# Mutational analysis of a nanobody designed against a DUF6894 domain-containing protein

The target was a DUF6894 domain-containing protein from an unclassified Bosea.

Target sequence: MPNYKITTESDHGRDDSDERIKFPDAKAAADDAQIALTEMARDRMPNGERARFGVEIEDEKGKRIYRASLDFKAEAGEEVERDAKARKQKKRESS

Starting nanobody, numbered sequentially along the chain: EVQLVESGGGLVQPGGSLRLSCAASGFTSSFATVAWFRQAPGKEREGVSGINSGGSSTYYADSVKGRFTISSDNAKNTVYLQMNSLRPEDTAVYYCARVVGYNRDFSDPEKYRYWGKGTLVTVSS

A model of the two together, with the target as the first chain:
């Protein structure tokens, strides 16, 4: 089975290792990475602001074959009011 | 529900062997790091051994190198620690720890999100 490398991202930067994991194909690796992404978000839930999580898969040749991310944003009631009145730097809305 | 369950602890004479198991449930991603830690009475918890899910990277503390072997089951979600040539100083509660993703600092307990309840290993005559 081919080996795949995962790279993870968060607001603290990129995390990776030299570890590679065997999967039958690229789809299987990508599906597992999607699950890992959701598990990272569950484990690292923010304290009420926002967070970004990402994963990236490379094949044995080092080619990037898959990338996924989650952007979390939460607002308190008073912050929702400010958003309605003033525009916040929201250039990083959903892509 | 996410759980780690250690087993295989017990009383053994010096020079003996034990095999610890860490069974994980509630995780579906294969991208993880698993490590064994131990804590002797009056001591700080210390890293013993660690393995990434693919099995390609392993870690051993100097005090156990050559005597302990970490491995993972290909069916997934179970990690083993084979402990040979046990010594009285190996007496401790052994904890299994897991984190999704990668962690090259196998021995840093703050990097792990999930912990088992521990299994006691006593090496005494």
């Amino acid at each position: 089975m081919p080996n795949y490398k995962i790279t993870t991202e968060s607001d603290h930067g990129r995390d990776d290792s030299d570890e590679r994991i065997k999967f039958p194909d690229a789809k299987a690796a990508a599906d597992d990475a999607q699950i890992a992404l959701t598990e990272m978000a569950r484990d690292r839930m923010p304290n009420g602001e926002r967070a970004r999580f990402g994963v990236e898969i490379e094949d044995e040749k080092g080619k990037r074959i898959y990338r996924a991310s989650l952007d979390f944003k939460a607002e308190a009631g008073e912050e929702v009011e400010r958003d309605a009145k003033a525009r916040k730097q929201k250039k990083r809305e959903s892509s | 529900e996410v759980q780690l369950v250690e087993s295989g602890g017990g009383l053994v004479q010096p020079g003996g062997s034990l095999r610890l198991s860490c069974a994980a449930s509630g995780f579906t991603s294969s991208f993880a790091t698993v490590a064994w830690f131990r804590q002797a009475p009056g001591k700080e918890r210390e890293g013993v051994s660690g393995i990434n899910s693919g099995g390609s990277s392993t870690y051993y503390a100097d005090s156990v190198k050559g005597r302990f072997t970490i491995s993972s089951d290909n069916a997934k979600n179970t990690v083993y620690l084979q402990m040979n040539s046990l010594r009285p100083e190996d007496t401790a509660v052994y904890y299994c720890a897991r984190v999704v993703g990668y962690n090259r600092d196998f021995s840093d307990p703050e990097k792990y999100r999930y912990w088992g309840k521990g299994t006691l290993v006593t090496v005494s005559s």

All structures and binding outcomes were computed, and none was tested experimentally.

## Threonine 28 to isoleucine, phenylalanine 31 to methionine, serine 53 to aspartate, arginine 104 to serine

These mutations weakened predicted binding, and the starting nanobody remained the parent. Its CDR1 residue Phe31 had rested among target Ile6, Ile21, Phe23 and the helix around Ala33, with Thr28 against target Ile35. Flexible methionine may have filled that hydrophobic site less well, but the mutant could not be placed reliably.

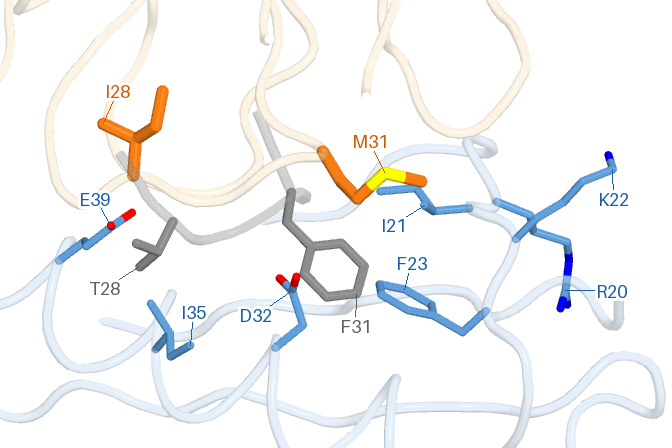
Phenylalanine 31 to methionine and threonine 28 to isoleucine, overlaid on the parent pose near target Phe23 and Ile35, with old side chains gray, new ones orange and target residues blue. Dashes in these pictures mark polar contacts in a single prediction; the discussion ignores those that don't recur across predictions.

## Serine 30 to arginine, tyrosine 102 to leucine, arginine 113 to aspartate

Relative to the parent, this set greatly strengthened the predicted association and was carried forward. Arg30 lost a side-chain hydrogen bond to target Asp32, but lay across target Ile21 and Phe23 and bonded to the Lys22 backbone. In CDR3, Leu102 retained tyrosine's contacts with target Ile6 and Glu19 and added Arg20 and Ile21. Asp113 formed a salt bridge with target Arg44, where arginine had presented a like charge. Each change plausibly contributed.

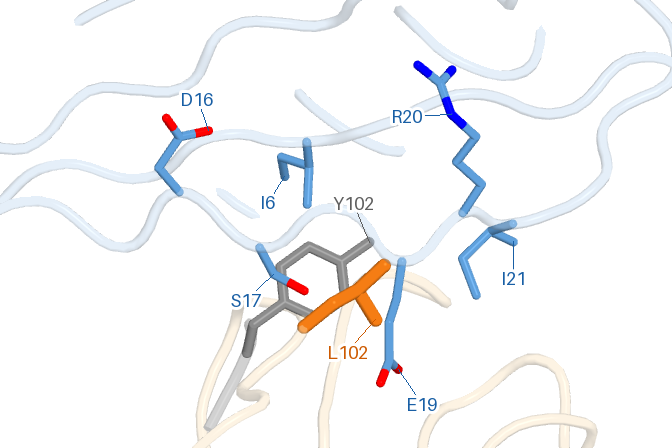
Tyrosine 102 to leucine beside target Ile6, Glu19 and Ile21.

## Phenylalanine 31 to histidine, asparagine 52 to tyrosine, arginine 98 to asparagine

With these mutations, predicted binding became much worse, and no dependable pose emerged. Polar histidine probably suited the hydrophobic site poorly. The parent's Asn52 hydrogen bond to target Glu19 and Arg98 salt bridge to target Glu39 were also at stake.

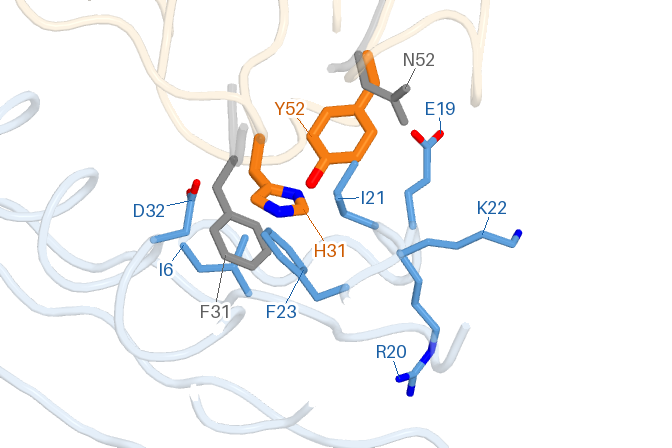
Phenylalanine 31 to histidine and asparagine 52 to tyrosine, overlaid on the parent pose near target Phe23 and Glu19.

## Serine 29 to asparagine, valine 100 to isoleucine, arginine 104 to tyrosine, aspartate 113 to valine

Carrying these mutations, the nanobody was predicted to bind far worse than the parent. Its placement was uncertain, but the neutral residues at 104 and 113 could not preserve salt bridges to target Asp18 and Arg44. Ser29 and Val100 had both lain against the target helix at Ala36, where larger residues may have crowded.

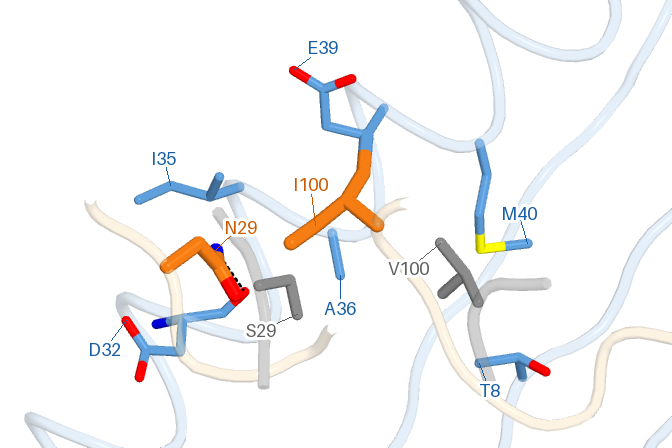
Serine 29 to asparagine and valine 100 to isoleucine near target Asp32, Ala36 and Met40.

## Glycine 26 to arginine, serine 57 to leucine, arginine 98 to lysine, glycine 101 to aspartate

Predicted affinity after these mutations stood far below the parent's. Position 26 lost its backbone hydrogen bond to target Arg42, and position 57 its bond to target Glu19. Lys98 did not maintain the bridge to target Glu39, despite retaining the charge. Asp101 paired with target Arg44 but approached the like-charged Asp15.

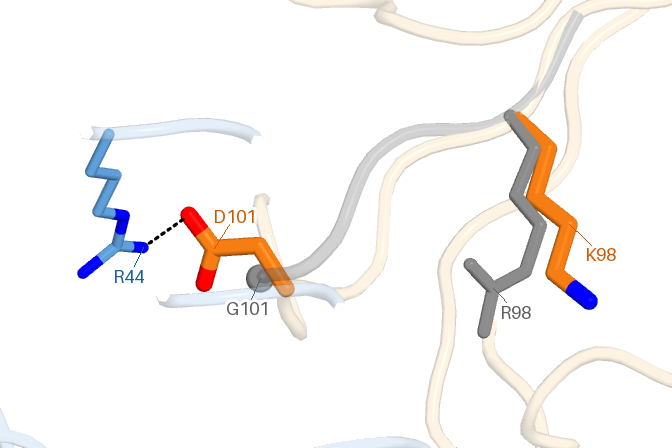
Glycine 101 to aspartate and arginine 98 to lysine with target Arg44, the parent overlaid on the new pose.

## Arginine 30 to glutamine, leucine 102 to alanine, arginine 104 to asparagine, glutamate 110 to leucine

With this set in place, the modelled engagement was poorer than the parent's. Gln30 no longer covered target Ile21 and Phe23, and Ala102 touched target Asp15 and Asp16 instead of the isoleucines, suggesting a loss of hydrophobic burial. Asn104 exchanged the target Asp18 salt bridge for a hydrogen bond to Asp16. Position 110 made no lasting contact in either form.

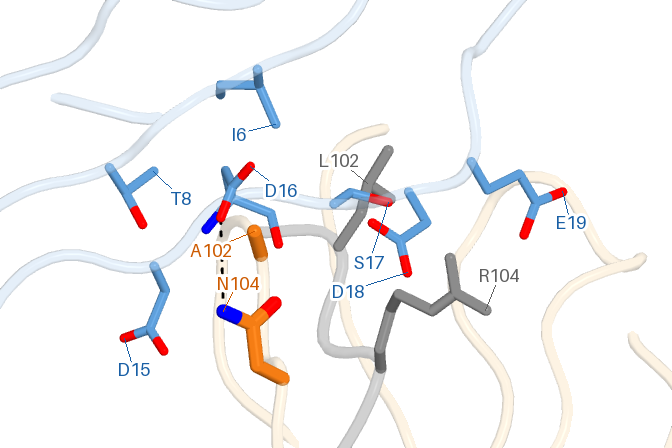
Leucine 102 to alanine and arginine 104 to asparagine near target Ile6, Asp16 and Asp18.

## Serine 29 to phenylalanine, leucine 102 to aspartate, arginine 104 to serine, tyrosine 114 to asparagine

These mutations sharply weakened predicted binding and left the pose unresolved. Asp102 would have placed a negative charge beside target Ile6 and Glu19, while Phe29 could not have reproduced serine's side-chain hydrogen bond to target Asp32.

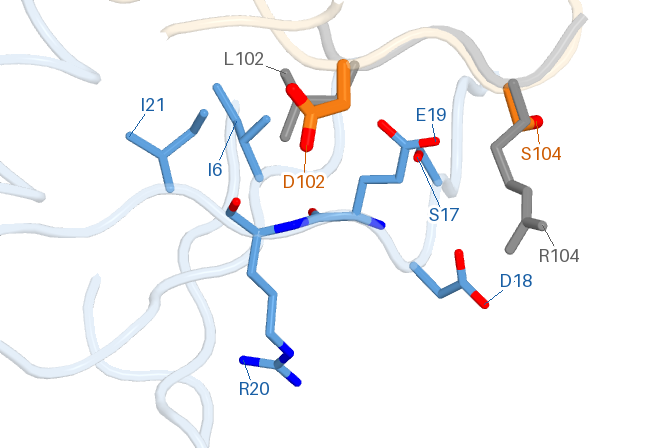
Leucine 102 to aspartate and arginine 104 to serine, overlaid on the parent pose near target Ile6, Asp18 and Glu19.

## Asparagine 52 to arginine, arginine 104 to lysine, tyrosine 114 to arginine

Relative to the parent, this set scarcely altered the predicted association and was not retained. Arg114 bridged to target Asp43, which tyrosine had only grazed, although it also neared target Arg42. Lys104 lost the target Asp18 bridge, and Arg52 hydrogen-bonded to target Ser17 instead of Glu19. Gains and losses may have cancelled.

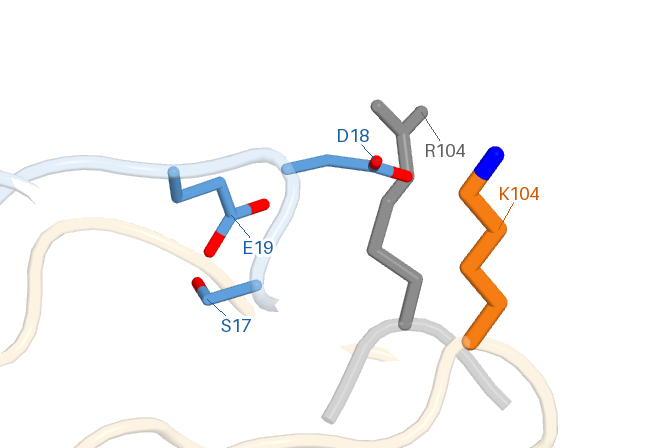
Arginine 104 to lysine beside target Asp18.

## Glycine 26 to glutamate, threonine 28 to glutamate, phenylalanine 31 to methionine

Here, predicted binding became worse. Both glutamates preserved their backbone hydrogen bonds, but Glu28 lost threonine's packing against target Ile35. Met31 still reached target Ile6 but not Ile21, Phe23 or Ile57, suggesting that the aromatic ring filled the site more completely.

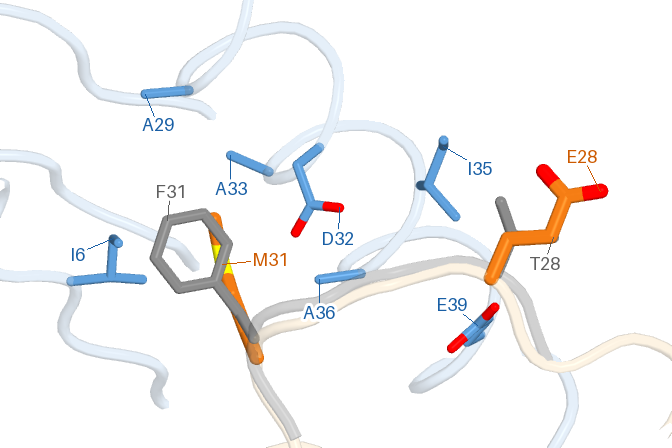
Phenylalanine 31 to methionine and threonine 28 to glutamate near target Ile6 and Ile35.

## Glycine 26 to asparagine, serine 29 to tyrosine, asparagine 52 to isoleucine, asparagine 103 to valine

Carrying this set, the nanobody was predicted to bind much worse. Tyr29 lay against target Ala36 and Glu39 without serine's hydrogen bonds, and neighbouring Arg30 lost its bonds too, suggesting that CDR1 had shifted. Asn26 and Ile52 gave up hydrogen bonds to target Arg42 and Glu19, respectively.

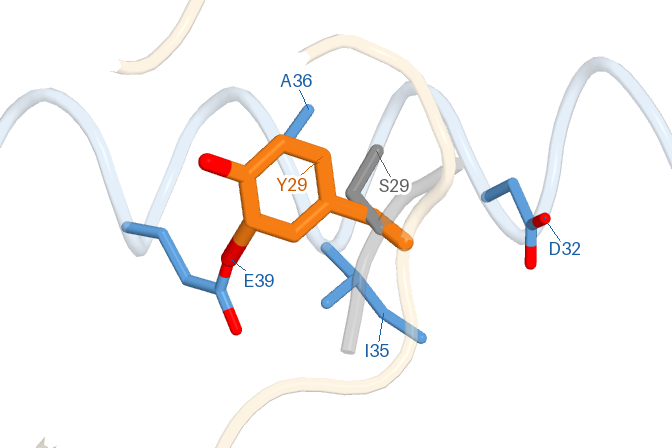
Serine 29 to tyrosine beside target Asp32, Ala36 and Glu39.

## Phenylalanine 27 to asparagine, serine 29 to threonine, asparagine 52 to serine, leucine 102 to valine

Expected affinity after these mutations fell far below the parent's. Thr29 and Ser52 preserved their predecessors' contacts, but the shorter Val102 no longer reached target Ile6 or Ile21. Asn27 moved against target Ile35, while binder Gly26 and Thr28 lost backbone hydrogen bonds, possibly because Phe27 had supported the loop.

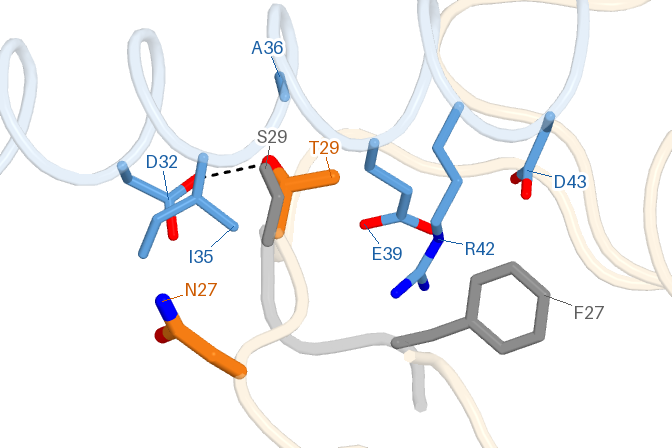
Serine 29 to threonine and phenylalanine 27 to asparagine near target Asp32 and Ile35.

## Serine 53 to tyrosine, glycine 54 to serine, arginine 98 to leucine, arginine 104 to glutamate

With these in place, predicted engagement was far poorer, and no pose was credible. The two CDR2 positions had contributed little contact, whereas the arginines had paired with target Glu39 and Asp18. Glu104 may also have been repelled by the target's acidic loop.

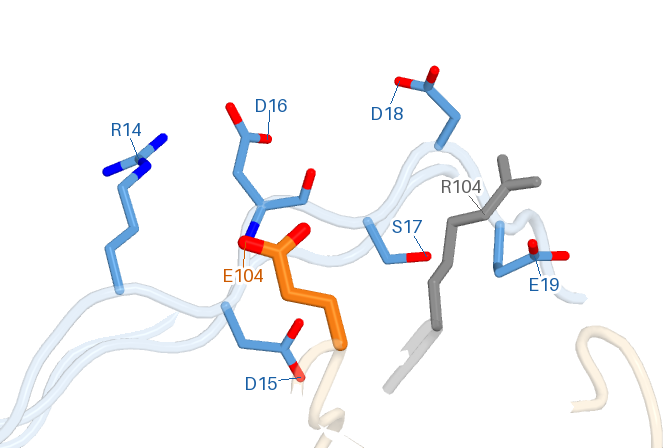
Arginine 104 to glutamate near target Asp15, Asp16 and Asp18.

## Threonine 28 to tyrosine, arginine 98 to glycine, leucine 102 to phenylalanine, aspartate 113 to alanine

This combination greatly weakened predicted binding. It removed the charges that had paired with target Glu39 and Arg44. Without a trustworthy pose, the fit of the two aromatic rings could not be judged.

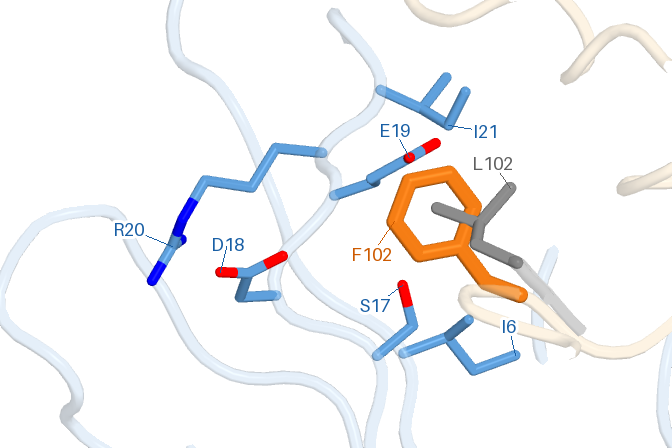
Leucine 102 to phenylalanine, overlaid on the parent pose near target Ile6 and Ile21.

## Serine 56 to glycine, valine 99 to alanine, arginine 104 to lysine, tyrosine 114 to arginine

Relative to the parent, these mutations strengthened the predicted association, and this design became the new parent. Arg114 again bridged to target Asp43, while Lys104 left target Asp18 to rest against Ser17. That pair had brought no gain alongside Arg52, so the difference lay in retaining Asn52 or introducing Gly56 and Ala99. Neither small residue held a target contact, but binder Val100 gained a backbone hydrogen bond to target Arg44.

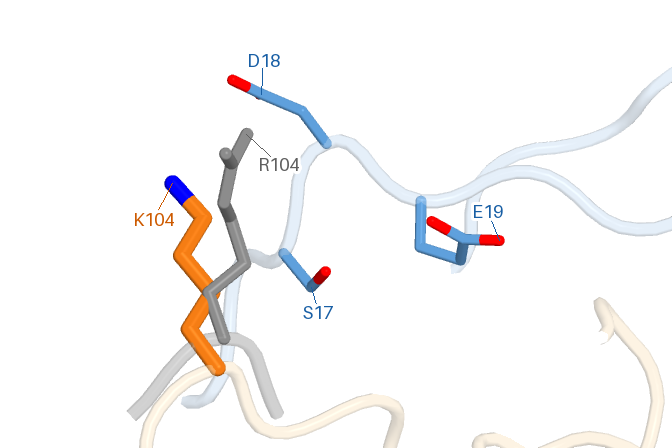
Arginine 104 to lysine near target Ser17 and Asp18.

## Glycine 26 to threonine, phenylalanine 27 to tryptophan, glycine 54 to methionine, aspartate 113 to asparagine

With this set, predicted binding declined. Asn113, similar in shape to aspartate but uncharged, lost the bridge to target Arg44. None of the enlarged residues found a stable contact, and position 26 lost its bond to target Arg42.

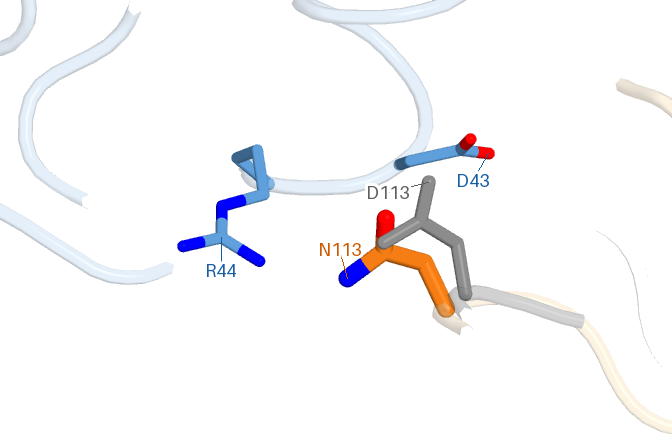
Aspartate 113 to asparagine beside target Asp43 and Arg44.

## Arginine 30 to valine, phenylalanine 31 to lysine, arginine 114 to aspartate

Carrying these mutations, the nanobody was expected to bind far worse. Val30 still covered target Ile21 and Phe23 but lost the bond to Lys22. Lys31 reached target Asp15, abandoning Phe23 and Ile57, and Asp114 paired with target Arg42 while facing the like-charged Asp43. New salt bridges apparently could not compensate for the lost packing.

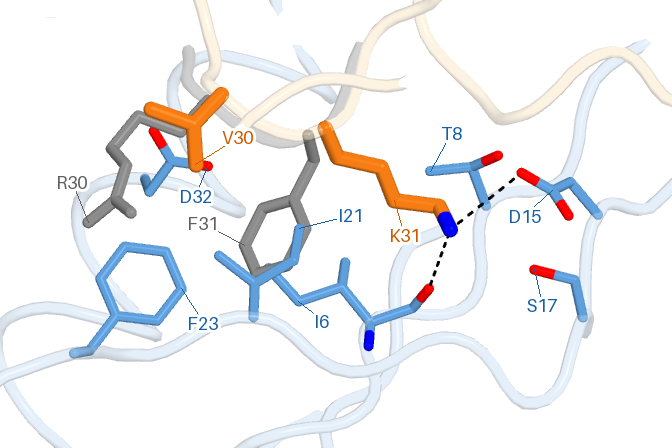
Phenylalanine 31 to lysine and arginine 30 to valine near target Asp15, Ile21 and Phe23.

## Arginine 30 to tyrosine, glycine 54 to leucine, aspartate 113 to lysine, arginine 114 to tryptophan

Predicted affinity after these mutations lay far below the parent's. Tyr30 rested on target Asp32 rather than Ile21 and Phe23, and Leu54 found no partner. Lys113 and Trp114 both hydrogen-bonded to target Asp43, probably a poor exchange for the salt bridges to Arg44 and Asp43.

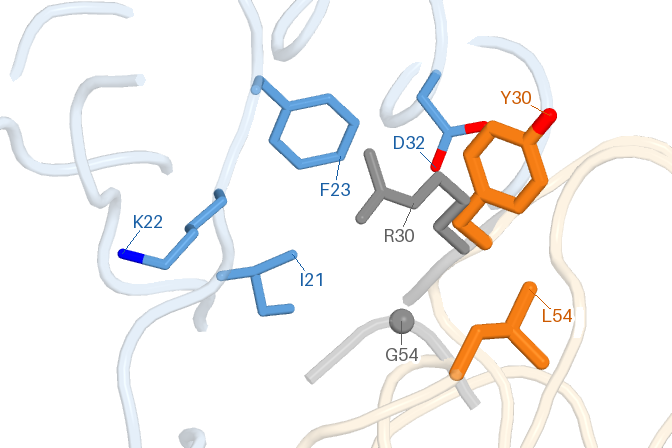
Arginine 30 to tyrosine and glycine 54 to leucine near target Ile21, Phe23 and Asp32.

## Valine 100 to isoleucine, glycine 101 to serine, asparagine 103 to phenylalanine

With these in place, modelled engagement was worse than the parent's. Ile100 kept valine's contacts, Ser101 added hydrogen bonds to target Thr8 and Asp15, and Phe103 remained peripheral. However, binder Arg30, Phe31 and Leu102 lost contact with target Ile21, Ile57 and Ile6, respectively, suggesting that added bulk had loosened the hydrophobic centre.

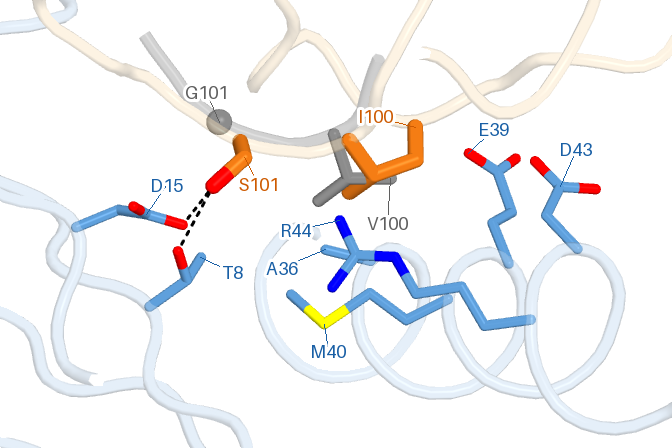
Valine 100 to isoleucine and glycine 101 to serine near target Thr8, Asp15 and Met40.

## Alanine 32 to serine, serine 53 to threonine, asparagine 103 to proline

These mutations strengthened predicted binding and were retained. Their own contacts did not explain the gain: Ser32 and Thr53 had no persistent partner, and Pro103 only brushed target Asp15 and Ser17. Proline may have stiffened CDR3, where Lys104 and Glu110 gained backbone hydrogen bonds to target Asp15 and Arg44, although Val100 and Leu102 each lost one.

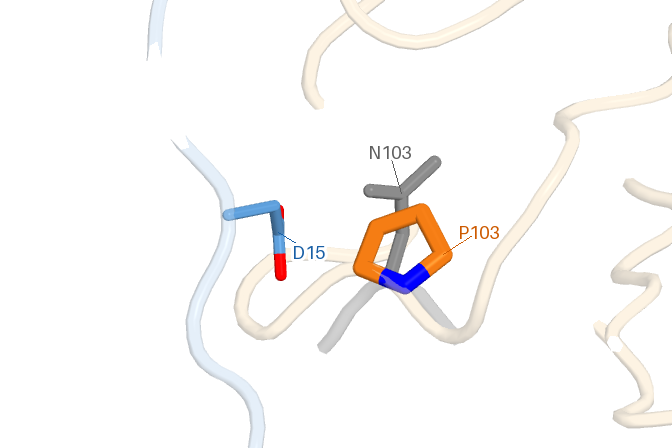
Asparagine 103 to proline beside target Asp15.

## The final design and the target's preferences

This last design was the best, with a confidently modelled interface and predicted binding far better than that of the starting nanobody.

Final sequence: EVQLVESGGGLVQPGGSLRLSCAASGFTSRFSTVAWFRQAPGKEREGVSGINTGGGSTYYADSVKGRFTISSDNAKNTVYLQMNSLRPEDTAVYYCARAVGLPKDFSDPEKYDRWGKGTLVTVSS

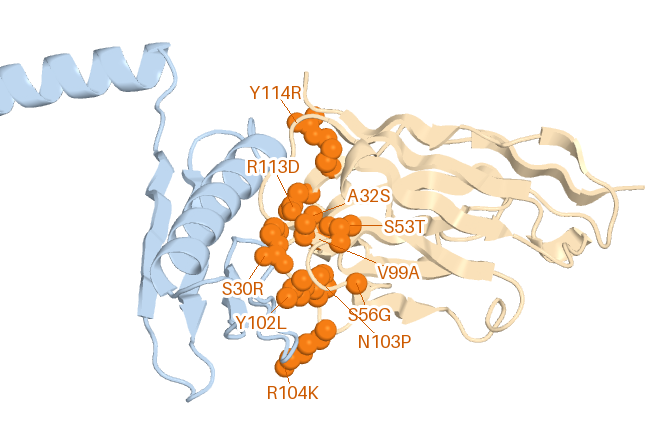
The final complex, with the target pale blue, the binder pale orange and the side chains differing from the start as orange spheres.

Because mutations always came in groups, individual preferences remained inferences. The predictions favoured covering the target's hydrophobic patch around Ile6, Ile21 and Phe23 with phenylalanine at binder position 31, leucine at 102 and the long arginine side chain at 30. Along the target helix, they favoured compact binder residues: Gly26, Thr28 and Ser29 for their hydrogen bonds, and Val100 for packing against target Ala36 and Met40.

Around this centre, the predictions favoured complementary charges, with binder Arg98 opposite target Glu39, Asp113 opposite Arg44 and Arg114 opposite Asp43. They disfavoured designs that added bulk at binder positions 26 to 29, put polar residues at 31, shortened or charged 102, or removed the charges at 98 and 113. New polar contacts did not rescue designs that had lost the central packing.